# Editing a minibinder against a DUF1934 protein

The target is a DUF1934 domain-containing protein from an Oscillospiraceae bacterium: MSKKEAVISIKGTQFVDEQSDATELSVVGTLKKTDKGFVIEYDDYESVTGGKTVIALGDGALLMTRYGDITTEMYFKEGERSNSEYSTPYGNMTVGIYTVQLAYAEGENAVTVLLEYNIDFNSGFAARNILEISVNIKN

The starting binder is a helical protein of 65 residues: NRDPKVEKILKGYKNEKLKEKLRKYSFDEVIIILEKLLEEGLGLSKLEKRIFRKEMKKFAKSIKN

Co-folded model of the target and the binder:
Amino acid sequence: MSKKEAVISIKGTQFVDEQSDATELSVVGTLKKTDKGFVIEYDDYESVTGGKTVIALGDGALLMTRYGDITTEMYFKEGERSNSEYSTPYGNMTVGIYTVQLAYAEGENAVTVLLEYNIDFNSGFAARNILEISVNIKN
Amino acid sequence: NRDPKVEKILKGYKNEKLKEKLRKYSFDEVIIILEKLLEEGLGLSKLEKRIFRKEMKKFAKSIKN
């Protein structure tokens, strides 16, 4: 399967206590159809890390990997909690993710994803996230 | 010039290229850089960084016991 160049738009909304924030990213990357779903890739040359992000979507799950000086993996499957561990100056920290909703739809030249999840650190206070991903193949 | 405090932190990391980059910095700078790298690697928003830093401070206190 060949990668196709695509415009990737990612809108995020985050809630902590009574506060909310919004984030938005629009970049050119690639979309590849796989046997079980899709792989979305883009580079973020404007971030401090300057690394590649890979979003693999299939079988009702989404895996987001951010490569860089520190590589992170975030796994999402509706109704499930996942934990991952990362080194910190003070030892290993557990990042917990509970996926509230994962839905996606395929069009002829597009993929849309809705992801709602909670993230916590060492089982502490959690933040709620709503992520909207739109991928449109360039013509 | 290897700072023993920095080397102690770096023992928890396997990425040798990253460790070499960090040896250029002071102990306090290394802590800030590593926290920032994890924040960016997780794609944390402004609000999420606030709770992350609060949890990191709690974590730092727990290892002094």

The site spans several target strands and their loops. It offers nonpolar side chains such as Ile70, Met93 and Phe121, a loop bearing Pro89 and Tyr90, and polar groups including Gln19, Asp69 and Ser87. All structures and binding effects here are model predictions, and experiments might show otherwise.

Each design edits the best binder so far, which we call the parent.

## 1. Glycine 41 to alanine

True or false: the glycine 41 to alanine variant binds the target less tightly than the parent does.

Prediction: False; it binds more tightly.

This position in helix 3 keeps its backbone hydrogen bond to target Thr72 and now also touches Ile70. The added methyl group probably fills a little space, and alanine generally steadies a helix. The edit is carried forward.

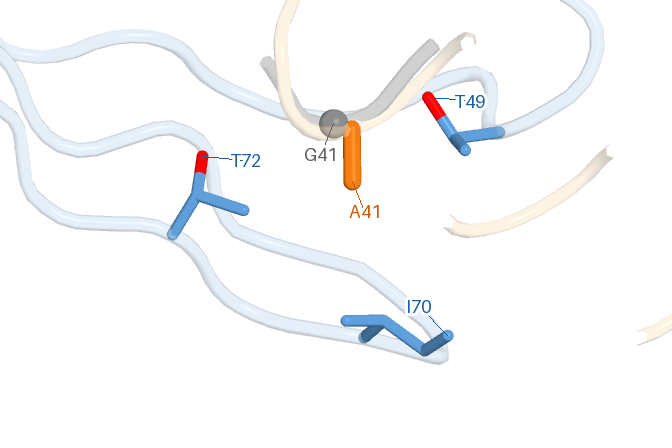
Glycine 41 to alanine, with the old residue gray, the new one orange, and target Thr49, Ile70 and Thr72 blue. Throughout, dashed lines are the polar contacts of just the one model drawn; the text follows the consensus of the predictions, so the two can differ.

## 2. Leucine 38 to arginine

For binding to the target, is leucine 38 to arginine an upgrade or a downgrade?

Prediction: A large downgrade.

Either side chain reaches from helix 3 to target Ile70 and Tyr86, but arginine brings a charge into largely nonpolar surroundings. That may unsettle its neighbours: binder Gly12 loses its hydrogen bond to target Ser87, and binder Leu34 leaves target Pro89. Leucine stays.

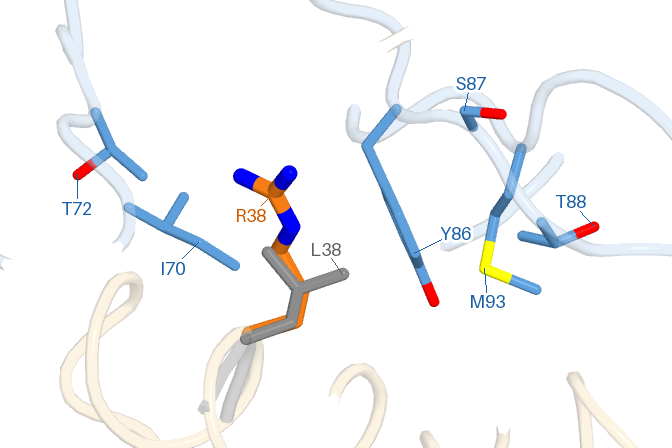
Leucine 38 to arginine, beside target Ile70, Tyr86 and Ser87.

## 3. Glutamate 35 to isoleucine

True or false: compared with the parent, glutamate 35 to isoleucine changes binding very little.

Prediction: False; binding improves.

The glutamate, in helix 3, rests on target Pro89 and hydrogen-bonds to Tyr90. Isoleucine keeps only the proline contact. A nonpolar partner for that ring seems to be worth more than a hydrogen bond that requires stripping water from a charge. This design becomes the parent.

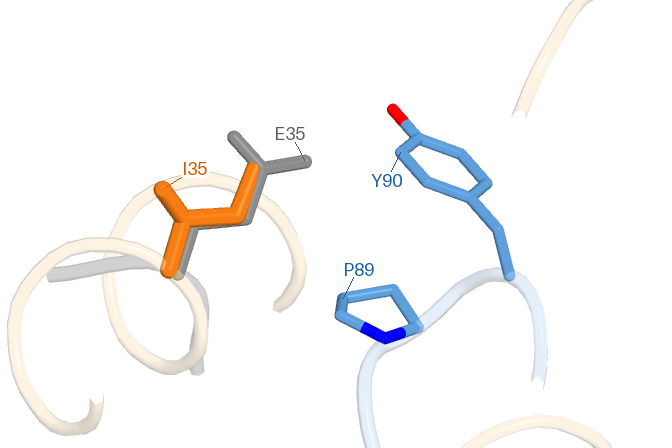
Glutamate 35 to isoleucine, beside target Pro89 and Tyr90.

## 4. Positions 43, 45 and 47

Taken together, are glycine 43 to glutamate, serine 45 to glutamine and leucine 47 to glutamine favourable or unfavourable for binding?

Prediction: Strongly unfavourable.

In the parent, loop residues Gly43 and Ser45 lie by target Arg66 and Gln14, while binder Leu47, in helix 4, covers target Val16 and Gln19 through Asp21. The variant cannot be placed reliably, so its contacts are unknown. Lost loop flexibility or lost leucine packing could be responsible. The parent stands.

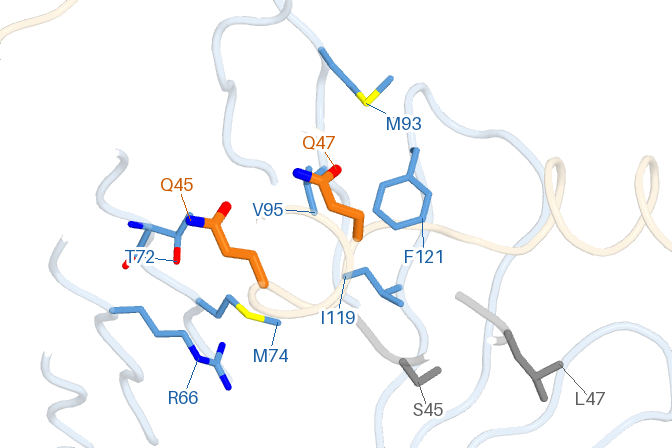
Leucine 47 and serine 45 to glutamine, laid onto the parent's pose, with target Arg66, Met74 and Phe121.

## 5. Phenylalanine 59 to isoleucine

In the model, does phenylalanine 59 to isoleucine tighten or loosen the complex?

Prediction: Neither; binding is about the same.

From helix 4, the ring spans target Tyr90 through Met93. Isoleucine gives up Gly91 and Asn92 but holds both ends, while binder Ile31 gains target Tyr90 and binder Glu55 gains target Met93. These shifts may cancel out. The edit is not kept.

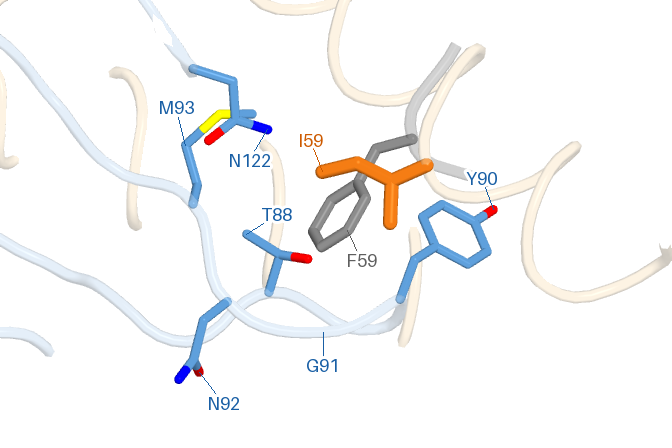
Phenylalanine 59 to isoleucine, beside target Tyr90, Gly91, Asn92 and Met93.

## 6. Positions 18, 21 and 63

True or false: with leucine 18 to phenylalanine, lysine 21 to tryptophan and isoleucine 63 to tryptophan, the design binds less tightly than the parent.

Prediction: True, it binds less tightly.

Binder positions 18 and 63 still meet target Asp69 and Tyr90, respectively. However, Asp69 loses its salt bridge with Lys21 of binder helix 2 and its backbone hydrogen bond with binder Asn15. Those polar losses are a plausible cause, though no edit is isolated. None is kept.

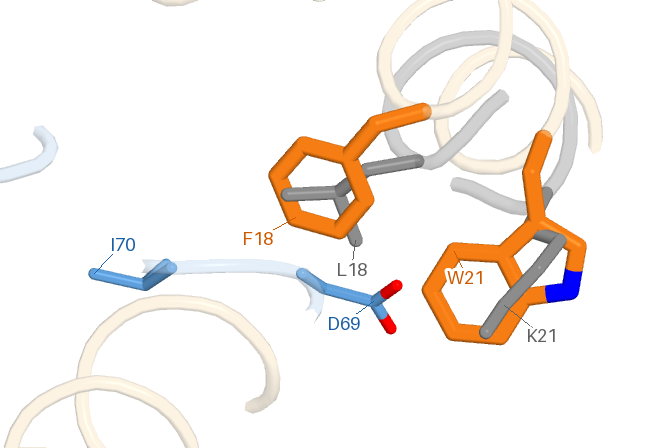
Leucine 18 to phenylalanine and lysine 21 to tryptophan, beside target Asp69 and Ile70.

## 7. Isoleucine 63 to methionine

Is isoleucine 63 to methionine an upgrade or a downgrade for binding?

Prediction: Neither; a sideways move.

Near the end of helix 4, both side chains lean on target Tyr90, and no other contact changes. The ring appears to accept either nonpolar partner. We keep isoleucine.

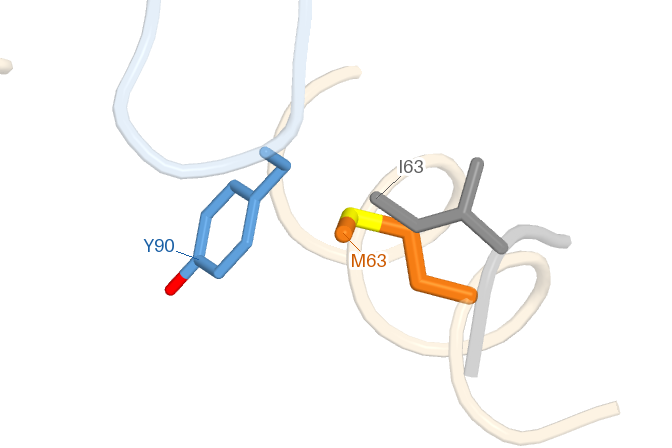
Isoleucine 63 to methionine, beside target Tyr90.

## 8. Positions 18, 43 and 46

True or false: leucine 18 to threonine, glycine 43 to tyrosine and lysine 46 to tyrosine together change binding very little.

Prediction: False; binding deteriorates sharply.

Binder Thr18 adds a hydrogen bond to target Asp69, although binder Asn15 loses its own. In the binder loop, Tyr43 lies against target Arg66 and hydrogen-bonds to target Asp44. Position 46 still only grazes target Asp21. These contacts do not explain so large a loss. Design 4 also replaces Gly43, hinting that the loop needs glycine. The parent stands.

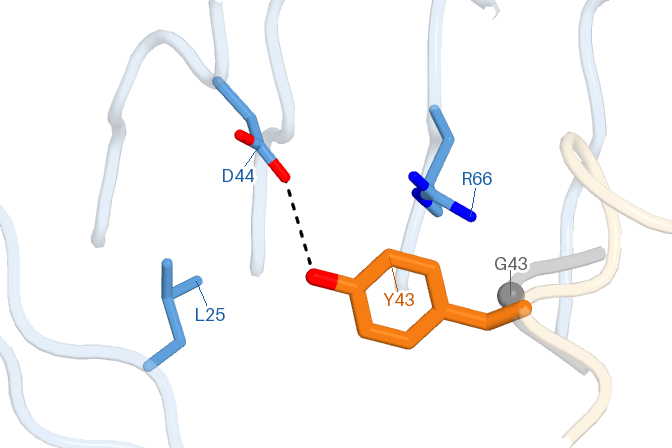
Glycine 43 to tyrosine, beside target Leu25, Asp44 and Arg66.

## 9. Leucine 44 to valine

Is leucine 44 to valine favourable or unfavourable for binding?

Prediction: Unfavourable.

Leucine extends from the binder loop onto target Phe121, which the shorter valine scarcely reaches. Binder Ile51 also leaves that ring, and binder Glu48 loses its hydrogen bond to target Asn129. New contacts with target Thr49, Asn122 and Gly124 apparently cannot compensate. Leucine stays.

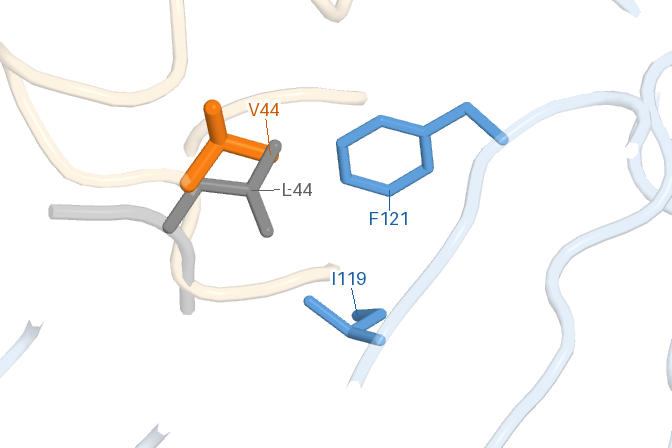
Leucine 44 to valine, beside target Ile119 and Phe121.

## 10. Leucine 34 to phenylalanine

Does leucine 34 to phenylalanine tighten or loosen the modelled complex?

Prediction: It loosens the complex greatly.

The leucine, in helix 3, touches only target Pro89; phenylalanine adds Ile70, Ser87 and Thr88. But the ring seems to crowd out its neighbours, since binder Gly12, Tyr13 and Ile35 lose contacts with target Ser87, Thr88 and Pro89, respectively. One residue can touch more while the whole interface suffers. The edit is dropped.

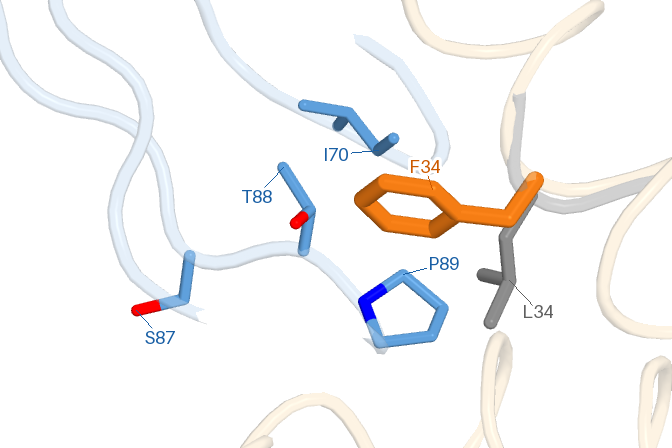
Leucine 34 to phenylalanine, beside target Ile70, Ser87, Thr88 and Pro89.

## 11. Positions 41, 56 and 59

True or false: with alanine 41 to lysine, methionine 56 to phenylalanine and phenylalanine 59 to tyrosine, the design binds less tightly than the parent.

Prediction: True, and by a wide margin.

Binder Lys41 gains a salt bridge to target Asp44 and a hydrogen bond to the Tyr67 backbone. In helix 4, Phe56 retains methionine's partners, target Thr88, Tyr90 and Met93, while binder Tyr59 holds only Tyr90. All three edits add bulk, so crowding may outweigh the new bonds. None is kept.

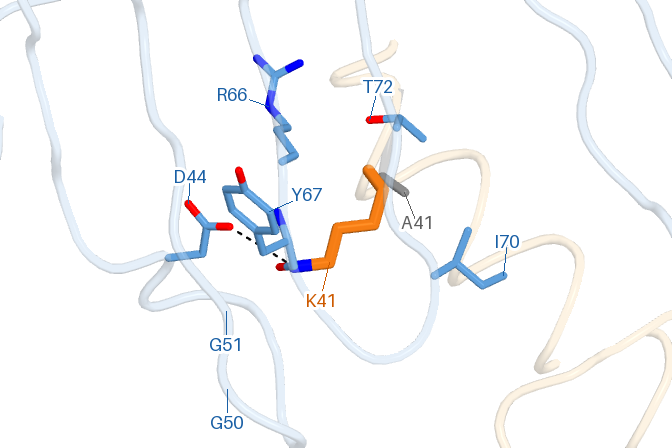
Alanine 41 to lysine, beside target Asp44, Tyr67, Ile70 and Thr72.

## 12. Phenylalanine 27 to alanine

For binding, is phenylalanine 27 to alanine an upgrade or a downgrade?

Prediction: Neither; it is roughly level.

Neither side chain at this helix 3 position makes lasting contact with the target, which probably explains why removing a whole ring matters so little. The parent is retained.

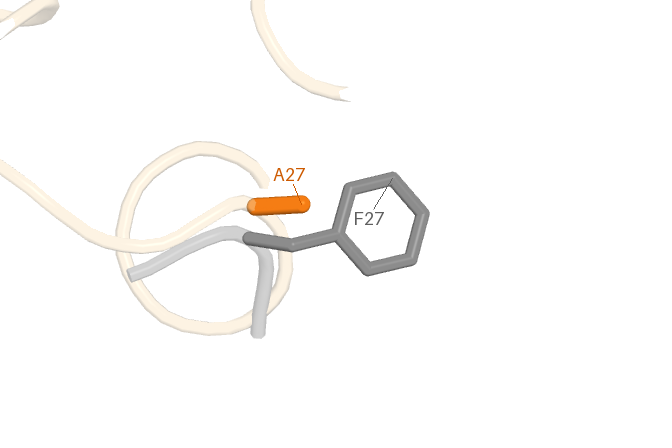
Phenylalanine 27 to alanine, with no target residue near enough to draw.

## 13. Methionine 56 to phenylalanine

True or false: methionine 56 to phenylalanine, on its own, changes binding very little.

Prediction: False; binding deteriorates severely.

The ring adds target Pro89 to methionine's contacts. Despite some gains elsewhere, binder Gly12, Tyr13 and Ile35 lose the same contacts as in design 10, again suggesting that rigid bulk disturbs the fit around this target loop. This edit alone could account for design 11, though that does not clear its companions. It is dropped.

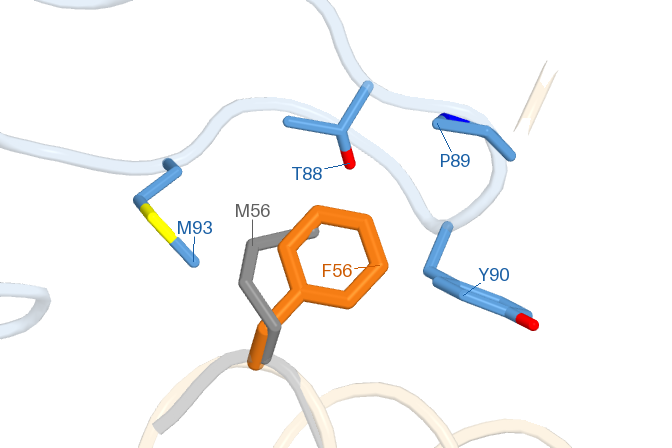
Methionine 56 to phenylalanine, beside target Thr88, Pro89, Tyr90 and Met93.

## 14. Positions 5, 56 and 59

Are lysine 5 to glutamate, methionine 56 to valine and phenylalanine 59 to isoleucine jointly favourable or unfavourable for binding?

Prediction: Favourable.

Position 5, in helix 1, has no stable target contact before or after. Binder Val56 keeps only target Tyr90, and binder Ile59 holds Tyr90 and Met93. Binder Ile31 and Glu55 gain the same contacts as in design 5.

Compact side chains may let helix 4 settle more comfortably. Since Ile59 alone is neutral, the gain seems to need Val56, Glu5 or some combination of the edits. All three are carried forward.

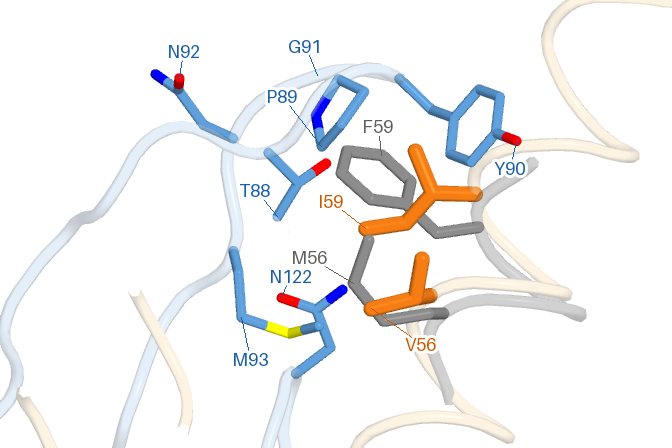
Phenylalanine 59 to isoleucine and methionine 56 to valine, beside target Thr88, Tyr90 and Met93.

## 15. Positions 9, 40 and 41

Do isoleucine 9 to valine, glutamate 40 to aspartate and alanine 41 to isoleucine tighten or loosen the modelled complex?

Prediction: They loosen it greatly.

Position 9 still meets target Pro89. Where binder Glu40 only brushes the target, Asp40 hydrogen-bonds to target Ser47, Val48 and Thr49. Binder Ile41 adds target Thr49 and Arg66. Yet binder Leu37 and Leu38 lose target Ile70, and binder Leu42 loses target Val95. The larger residue at 41 may prop helix 3 away, though it is not tested alone. The parent stands.

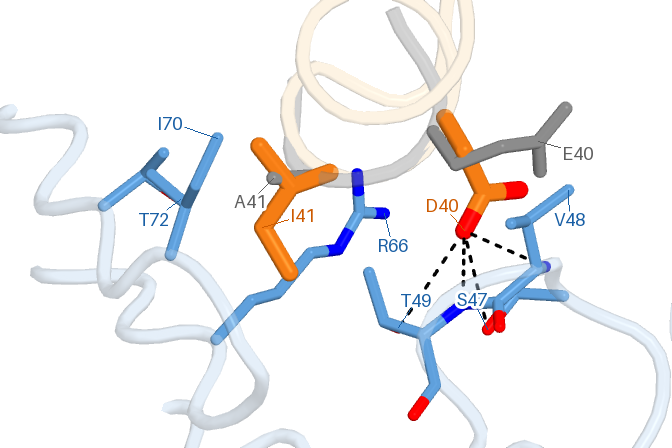
Alanine 41 to isoleucine and glutamate 40 to aspartate, beside target Ser47, Thr49, Arg66 and Ile70.

## 16. Tyrosine 13 to serine

True or false: the tyrosine 13 to serine variant binds less tightly than the parent.

Prediction: True, far less tightly.

From the loop after helix 1, tyrosine lies across target Ser87 and Thr88 and hydrogen-bonds to the Ser87 backbone. Serine also has a hydroxyl but presumably lacks the reach. Those contacts vanish, along with the bond from binder Gly12 to target Ser87. Tyrosine stays.

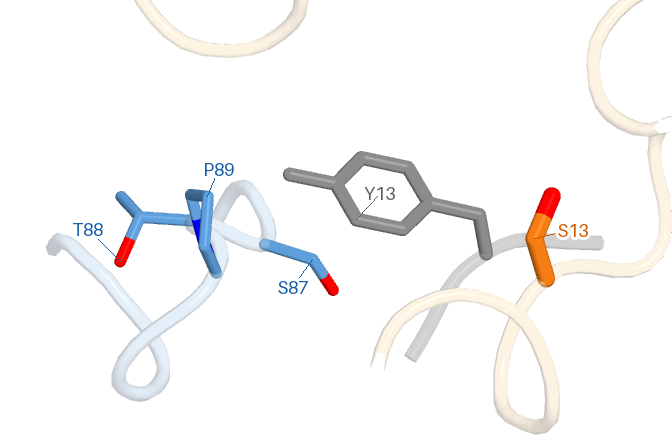
Tyrosine 13 to serine, beside target Ser87, Thr88 and Pro89.

## 17. Phenylalanine 52 to glycine

Is phenylalanine 52 to glycine an upgrade or a downgrade for binding?

Prediction: A steep downgrade.

The parent's ring sits against target Met93 and Phe121. No trustworthy placement emerges for the variant, so we can only infer that glycine leaves a hydrophobic gap and perhaps weakens helix 4. The edit is dropped.

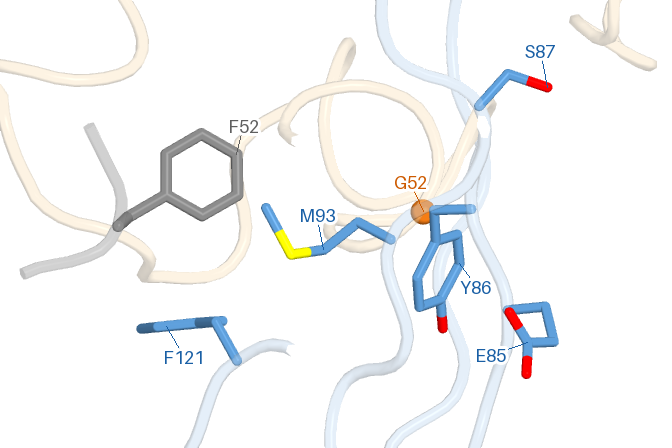
Phenylalanine 52 to glycine, laid onto the parent's pose, with target Tyr86, Met93 and Phe121.

## 18. Positions 46, 52 and 59

True or false: lysine 46 to threonine, phenylalanine 52 to leucine and isoleucine 59 to phenylalanine together change binding very little.

Prediction: False; binding becomes much weaker.

Along binder helix 4, Thr46 gains a backbone hydrogen bond to target Asp21, Leu52 retains target Met93 and Phe121, and Phe59 trades Met93 for target Asn122. Binder Arg50 loses its bond to target Gln19. Leucine may fill the space less well than a ring, but the three effects cannot be separated. None is kept.

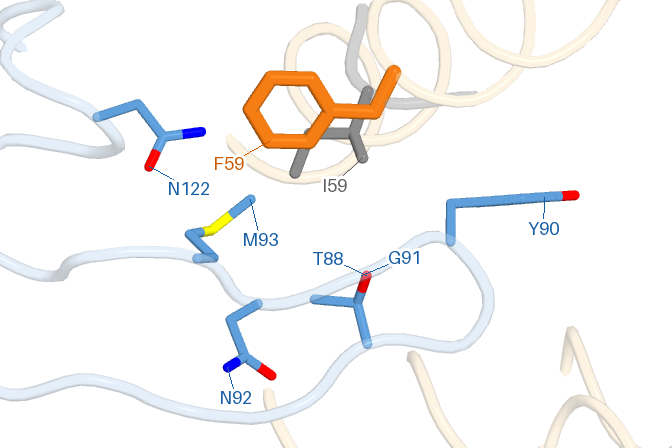
Isoleucine 59 to phenylalanine, beside target Tyr90, Met93 and Asn122.

## What does this target want from a binder?

Design 14 is the best overall and is predicted to bind far better than the starting binder. It carries glycine 41 to alanine, glutamate 35 to isoleucine, lysine 5 to glutamate, methionine 56 to valine and phenylalanine 59 to isoleucine.

Its sequence is: NRDPEVEKILKGYKNEKLKEKLRKYSFDEVIIILIKLLEEALGLSKLEKRIFRKEVKKIAKSIKN

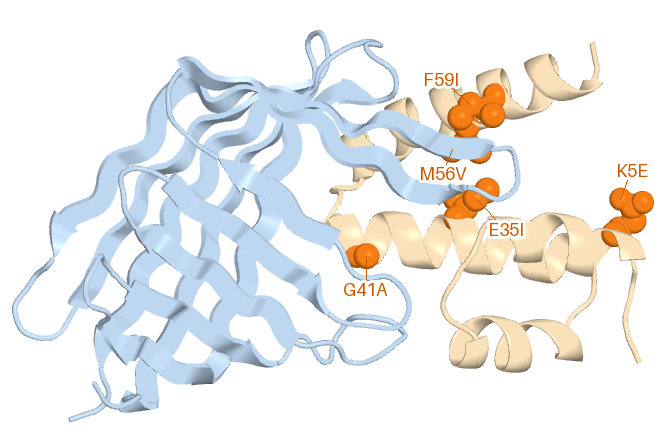
The final complex, with the target pale blue, the binder pale orange and the side chains that differ from the start as orange spheres.

The predictions favour nonpolar side chains sized to their places. Binder Leu38 and a small Ala41 suit the surface around target Ile70, while the reach of binder Leu44 and the ring of Phe52 suit target Phe121. Around target Pro89 and Tyr90, they favour aliphatic binder residues: Leu34, Ile35 and, as part of a combined edit, Val56 and Ile59. Binder positions 27, 59 and 63 each tolerate the single substitution tried.

Among polar contacts, they favour keeping binder Tyr13 on the backbone of target Ser87. Less directly, they support keeping binder Lys21 paired with target Asp69, and glycine at binder position 43.

They argue against phenylalanine at binder positions 34 or 56, arginine at 38, trimming 13, 44 or 52, and probably bulk at 41. In these models, a new contact often fails to pay when it comes at the expense of established ones.